Side-chain replacements in a minibinder against a Deinococcus IMPACT family protein

The target was a putative IMPACT (Imprinted ancient) family translation regulator from Deinococcus, possibly a single domain of it.

Target sequence: MNLGTGGLVRAYGGTAAACLSAAPRTLVRPRQTLTVSVPFEHVGALYHLLGTLDTVRGEETYGAHGVTLGAQLYPEDAGAFTRHLLDATRGAAVIEHGRGGA

Starting minibinder sequence: SFYLERRARNLIARIKREGPNVNPKEAIRDFDNILKDMVKEGIISRQMARIMKRLFEEAFSGPEVSKESVRIAIVYTKMLLAIVEAQ

Here is the predicted structure of the unmutated complex.
């Protein structure tokens, strides 16, 4: 406990977190980009699953086929997301990995 | 048709503007009316319309309107608009 701001962070536990969320203290980790397509009957599953993750949503395109969107998510979430979406769509989802920040 | 495109755009705009305050019954009614007119014009089948209505209703199946409900409803309405525009 010999470095300057250690006590400040711990002392601000709950309250400081609220203040510091307006001025983030942690480094932003890169996300990787996925391009995801689902048939229209699986749009709910896609958006509900994305809602459980810390993602950045990109461009969406729409048609009779369904929806295609870009999503940026942390690398540790990408495997589980892919597995869950393929299961929920019975393999109908198409997931392509991009070169984004990963 | 331009009329169907306008109806879909208006519904999208209302859902975006109202967000979680959107009235699900009114949104579902308006969405269904667009579907019915699309069937009448031969743009979609009656079976497709029934499926899309069910999916839209499911977005609002919870006890309250969530951010995800709003997002899903907008996506389905944008899909109707895209289908109409492709005619």
């Amino acid at each position: 406990m010999n470095l300057g701001t250690g006590g400040l962070v711990r002392a601000y536990g709950g309250t400081a977190a609220a203040c510091l969320s307006a001025a983030p203290r942690t480094l932003v980790r890169p996300r990787q980009t996925l391009t995801v397509s689902v048939p229209f009957e699986h749009v709910g599953a896609l958006y509900h699953l994305l809602g459980t993750l810390d993602t950045v949503r990109g461009e969406e395109t729409y048609g009779a086929h369904g929806v295609t969107l870009g999503a940026q998510l942390y690398p540790e979430d990408a495997g589980a997301f892919t597995r869950h979406l393929l299961d929920a769509t019975r393999g109908a989802a198409v997931i392509e990995h991009g070169r984004g920040g990963a | 048709s331009f009329y169907l495109e306008r109806r879909a755009r208006n519904l999208i705009a209302r859902i975006k503007r109202e967000g979680p305050n959107v009235n699900p019954k009114e949104a579902i009614r308006d969405f269904d009316n667009i579907l019915k007119d699309m069937v009448k014009e031969g743009i979609i089948s009656r079976q497709m319309a029934r499926i899309m209505k069910r999916l839209f209703e499911e977005a609002f199946s919870g006890p309250e309107v969530s951010k995800e409900s709003v997002r899903i409803a907008i996506v389905y309405t944008k899909m109707l608009l895209a289908i109409v525009e492709a005619q």

All structures and effects on binding described here were predicted by computation, and none was measured.

The first candidate changed glutamate 68 to histidine in the binder's fourth helix and was inferior by the score to the starting design. The glutamate had rested against the target's His48, whereas the histidine reached both His48 and Tyr47. The added contact did not explain the decline, and the starting design remained the current lead.

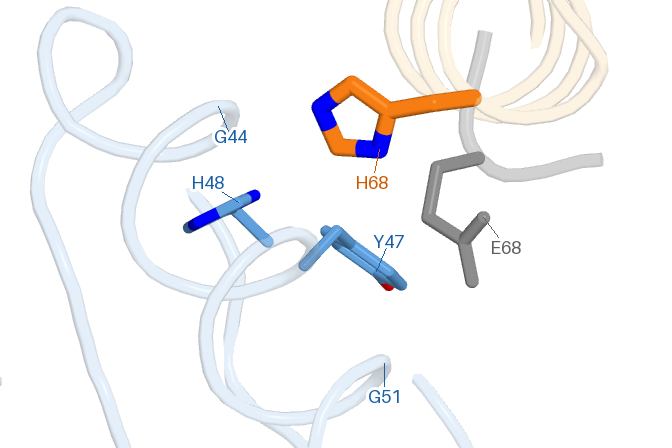
Glutamate 68 to histidine near target Tyr47 and His48, with the old side chain in gray, the new one in orange and target residues in blue. These views use one predicted model apiece and draw its polar contacts as dashes; the text counts only contacts that most of the models share.

Replacing the neighbouring lysine 67 with glutamate was predicted to be harmful. Neither side chain made steady contact with the target, although the binder's Glu68 gained a hydrogen bond to target His48. The contacts left the result unexplained, though the charge reversal may have acted indirectly.

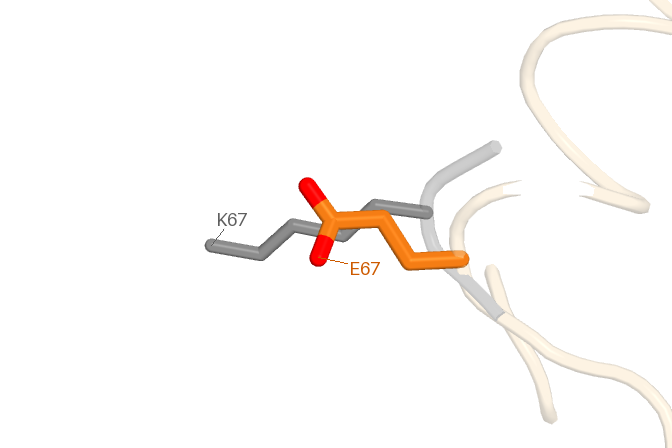
Lysine 67 to glutamate, with no target residue close enough to be drawn.

With glutamate 68 changed to aspartate, the modelled interaction became much weaker. Aspartate kept the charge but, being one carbon shorter, no longer reached target His48. Farther along the helix, the binder's Val75 lost target Tyr62 and its Ile83 lost target Ala64, suggesting that the whole helix sat less snugly.

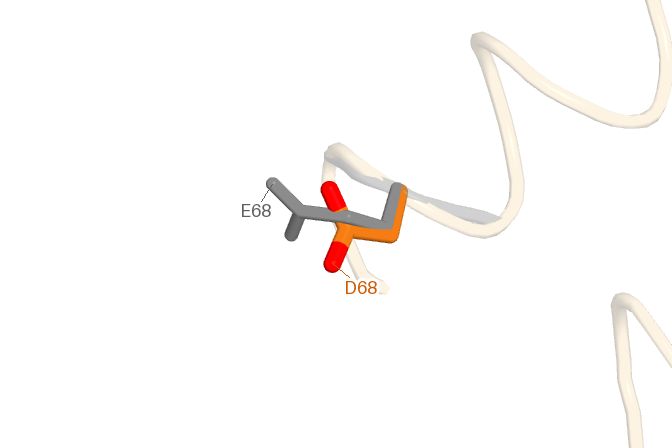
Glutamate 68 to aspartate, with the old binder laid onto the new pose and no target residue near enough to show.

The candidate changing methionine 52 to alanine, in the binder's third helix, was predicted to bind more weakly. Methionine had lain against Phe40 in a target loop, while alanine had no lasting contact. The truncation probably removed useful nonpolar cover from that aromatic ring.

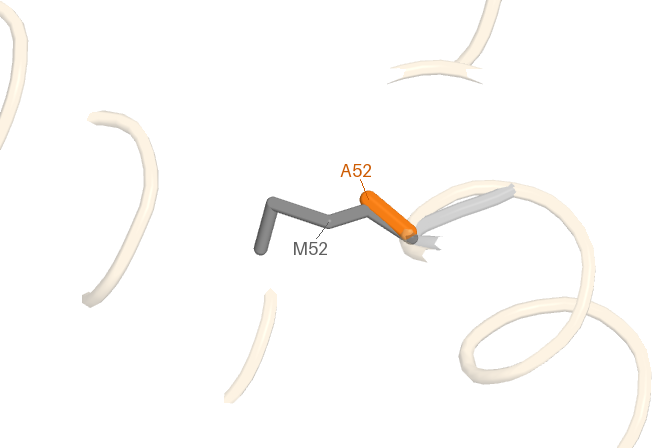
Methionine 52 to alanine, with the old binder laid onto the new pose and no target residue within drawing range.

One turn away, the replacement of the binder's methionine 48 with glycine was predicted to be damaging. The methionine had only grazed target Phe40, and glycine made no steady contact. The binder's Ala82 also lost target Tyr62. Glycine tends to destabilize helices, so the cost may have been partly structural.

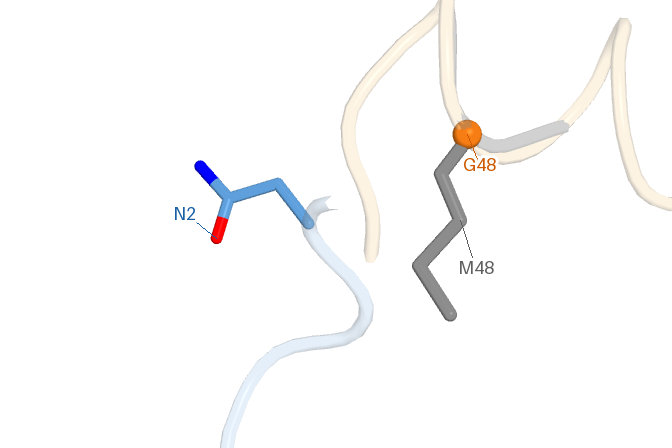
Methionine 48 to glycine near target Asn2, with the old binder laid onto the new pose.

Changing glutamate 68 to phenylalanine gave a candidate inferior by the score. The ring added target Tyr47 to the existing contact with His48, but the binder's Ile72 came away from target Gly44 and His48. A bulky group here seemed to gain its contacts at a neighbour's expense.

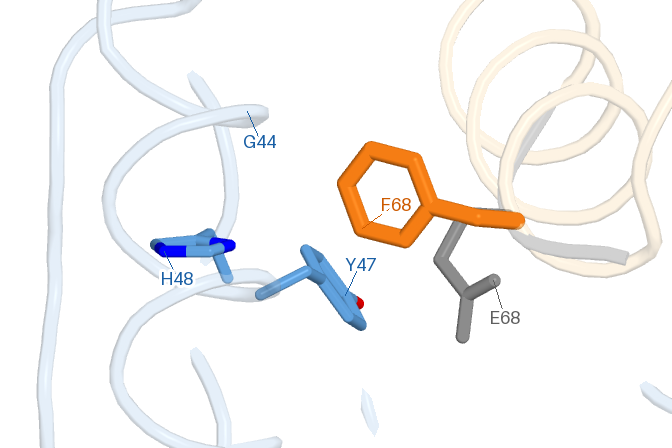
Glutamate 68 to phenylalanine beside target Gly44, Tyr47 and His48.

The replacement of valine 75 with glycine, in the fourth helix, was predicted to be severely damaging. Valine had nestled among the target's Val43, Tyr47, Tyr62 and Val67, bridging helix and strand residues. The glycine candidate could not be placed reliably on the target, plausibly because it left this hydrophobic site empty and loosened its own helix.

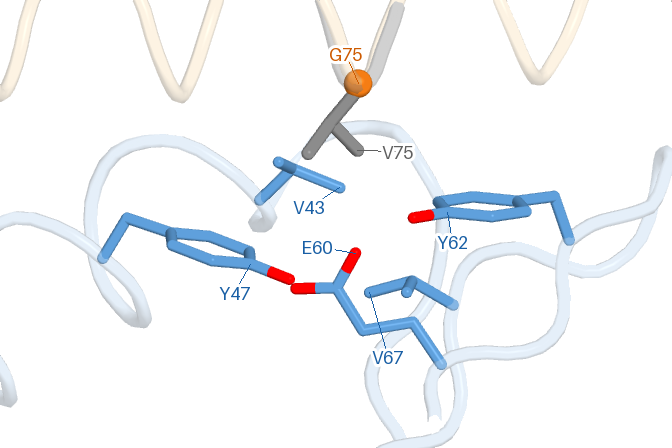
Valine 75 to glycine, laid onto the earlier design's pose, among target Val43, Tyr47, Glu60, Tyr62 and Val67.

When tyrosine 76 was changed to valine, the modelled interaction grew far weaker. The tyrosine had pressed against target Phe40 and Val43 and formed a hydrogen bond to the Phe40 backbone. Valine offered neither a ring nor a hydroxyl, and the binding arrangement became uncertain. Both features may have mattered, but this replacement could not separate them.

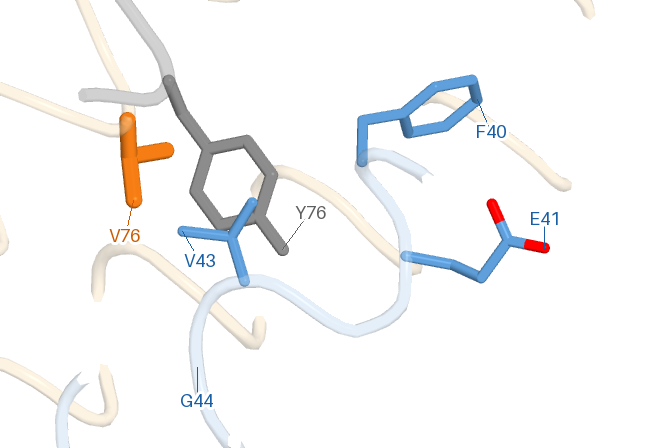
Tyrosine 76 to valine beside target Phe40, Glu41, Val43 and Gly44.

The candidate changing glutamate 68 to threonine was far superior by the score. Threonine retained target His48 and added Tyr47, as histidine and phenylalanine had done, so reaching both rings was not a sufficient explanation. Its compact, uncharged, branched side chain may have fitted against them without crowding the binder's Ile72. This candidate became the current lead, and Thr68 was carried forward.

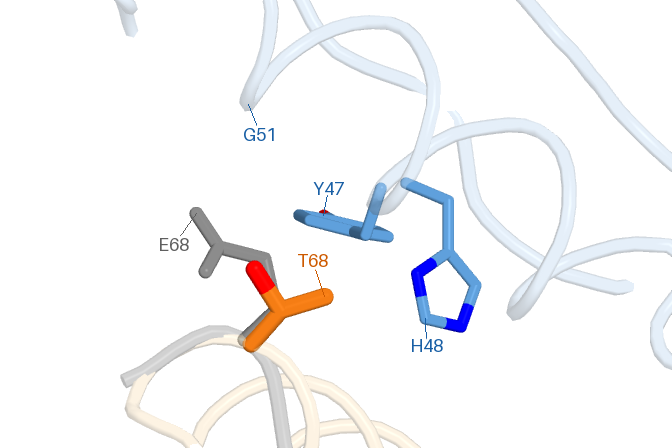
Glutamate 68 to threonine near target Tyr47, His48 and Gly51.

On this background, replacing arginine 71 with histidine was predicted to be tolerated, with essentially no change. Arginine had lain against target Tyr47, close to the like charge of target Arg57. Histidine kept the Tyr47 contact, avoided that pairing of charges and formed a hydrogen bond to target Glu60. These apparent benefits brought no net gain, and the current lead kept Arg71.

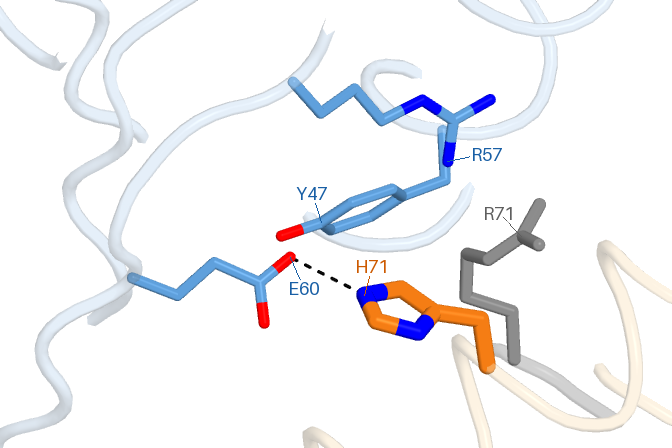
Arginine 71 to histidine beside target Tyr47, Arg57 and Glu60.

Shortening isoleucine 72 to valine produced a candidate predicted to bind more weakly than the current lead. Isoleucine had spanned Gly44, Tyr47 and His48 on the target helix, whereas valine reached only the first two. Because glycine leaves a hollow in a helix surface, the longer side chain probably filled the space better.

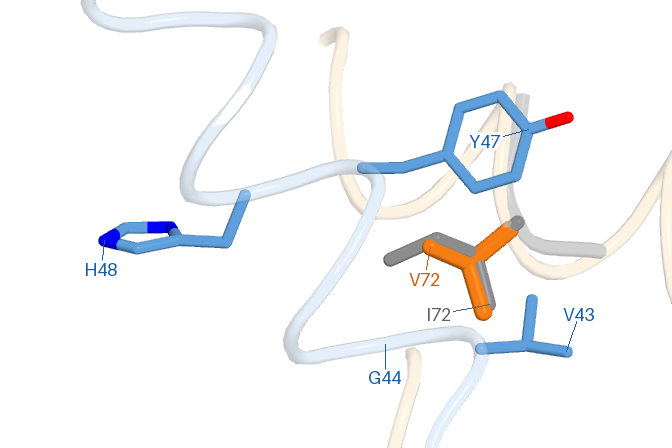
Isoleucine 72 to valine against target Val43, Gly44, Tyr47 and His48.

Changing isoleucine 72 to threonine was predicted to be very harmful. The isoleucine's fit against the target helix gave way to a complex that could not be modelled with confidence. Threonine resembles valine in shape but carries a hydroxyl in place of a methyl, so the steeper decline suggested that this site needed nonpolar character as well as length.

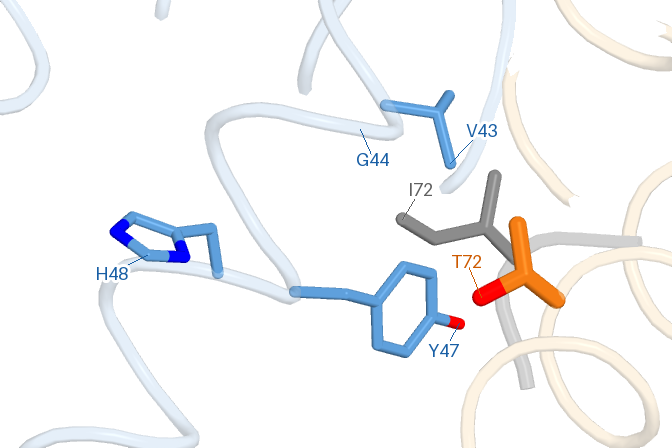
Isoleucine 72 to threonine near target Val43, Gly44, Tyr47 and His48.

The modelled interaction was also much weaker with methionine 79 changed to asparagine. Methionine had stretched across target Phe40, Tyr62 and Gly66, but the shorter, polar asparagine touched only Phe40. The binder shifted, bringing its Ile83 onto Phe40 while its Ile51 and Leu55 left that ring and its Val75 left target Tyr62. The long, flexible methionine had apparently helped to hold both binder helices in register with the target.

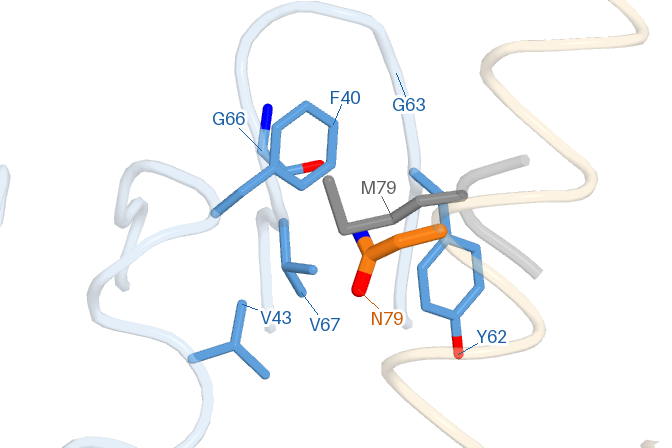
Methionine 79 to asparagine among target Phe40, Val43, Tyr62, Gly63, Gly66 and Val67.

In the third helix, the replacement of isoleucine 51 with glutamate was predicted to be advantageous. Both side chains lay against target Phe40, and no new polar bond appeared, so the contacts did not account for the gain. Glutamate may have offered its nonpolar stem to the ring while leaving its charge in solvent. This candidate, carrying Glu51 and Thr68, became the current lead.

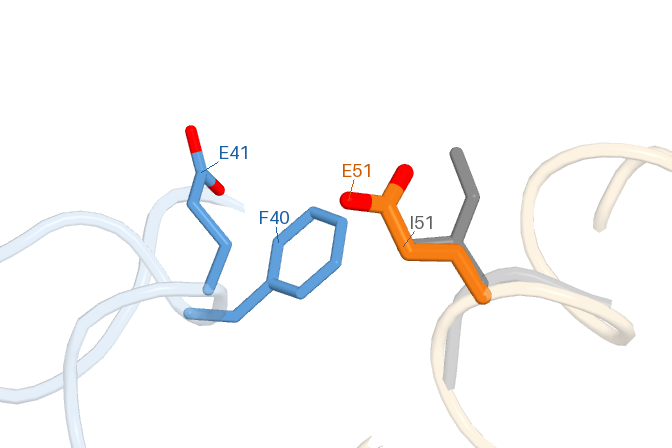
Isoleucine 51 to glutamate beside target Phe40 and Glu41.

Changing threonine 68 to histidine gave a candidate far inferior by the score to that design. Histidine touched target Tyr47 and His48 just as threonine had. However, the binder's Ile72 exchanged target His48 for Val43, and its Val75 lost target Val67. The ring appeared to disturb the hydrophobic packing farther along the helix.

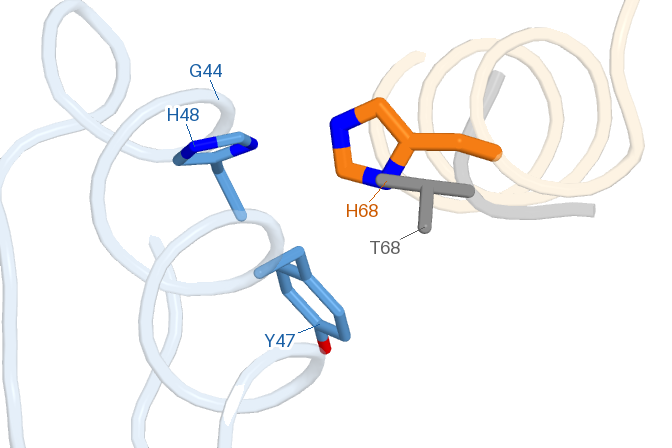
Threonine 68 to histidine near target Gly44, Tyr47 and His48.

With threonine 68 changed to tryptophan, the binder was predicted to bind far more weakly. The large ring kept target Tyr47 but met Gly51 instead of His48. Again the binder's Ile72 lost target His48 and its Val75 lost target Val67, and a new contact between its Ile83 and target Gly63 evidently did not compensate. Excess bulk was the likely cause, and Thr68 was retained.

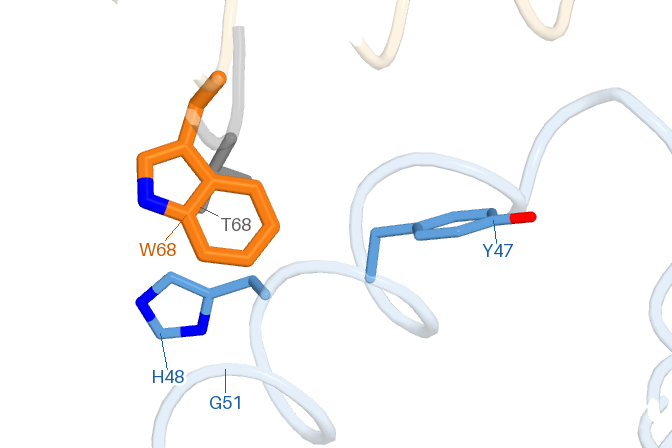
Threonine 68 to tryptophan beside target Tyr47, His48 and Gly51.

The best design therefore combined glutamate 68 to threonine with isoleucine 51 to glutamate. It was far superior by the score to the starting design, and its interface was modelled with confidence. In that model, the binder's Arg71 also formed a salt bridge with target Glu60, and its Met48 rested on target Phe40 and Ala64.

Best design sequence: SFYLERRARNLIARIKREGPNVNPKEAIRDFDNILKDMVKEGIISRQMAREMKRLFEEAFSGPEVSKTSVRIAIVYTKMLLAIVEAQ

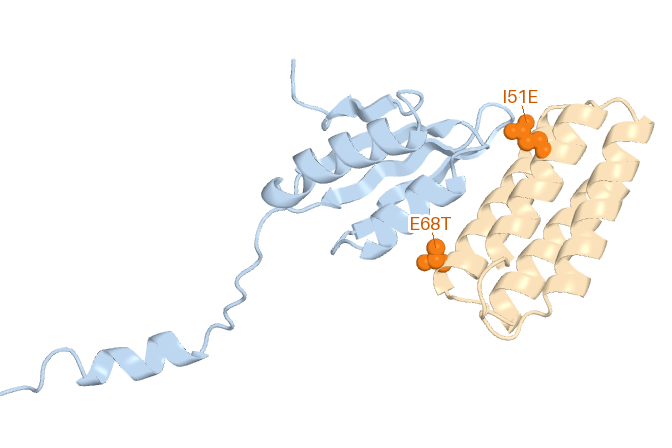
The whole final complex, with the target in pale blue, the binder in pale orange and the side chains that differ from the start as orange spheres.

Overall, the predictions favored a closely fitted, largely nonpolar face on the binder's fourth helix. Ile72 supplied a sufficiently long hydrophobic side chain over target Gly44, Tyr47 and His48, and Val75 filled the site between target Val43, Tyr47, Tyr62 and Val67. Tyr76 provided a ring and a hydrogen bond at target Phe40, while Met79 reached from Phe40 to Tyr62. Smaller or more polar replacements at these binder positions were all disfavored.

Around this core, the predictions favored compact threonine at binder position 68 over both acidic residues and every ring tried. In the third helix, they preferred methionine to very small residues at positions 48 and 52, and glutamate to isoleucine at position 51. Position 71 accepted arginine or histidine, while lysine was preferred to glutamate at position 67. The changes to avoid were chiefly those that emptied the hydrophobic core, made it polar or crowded it from position 68.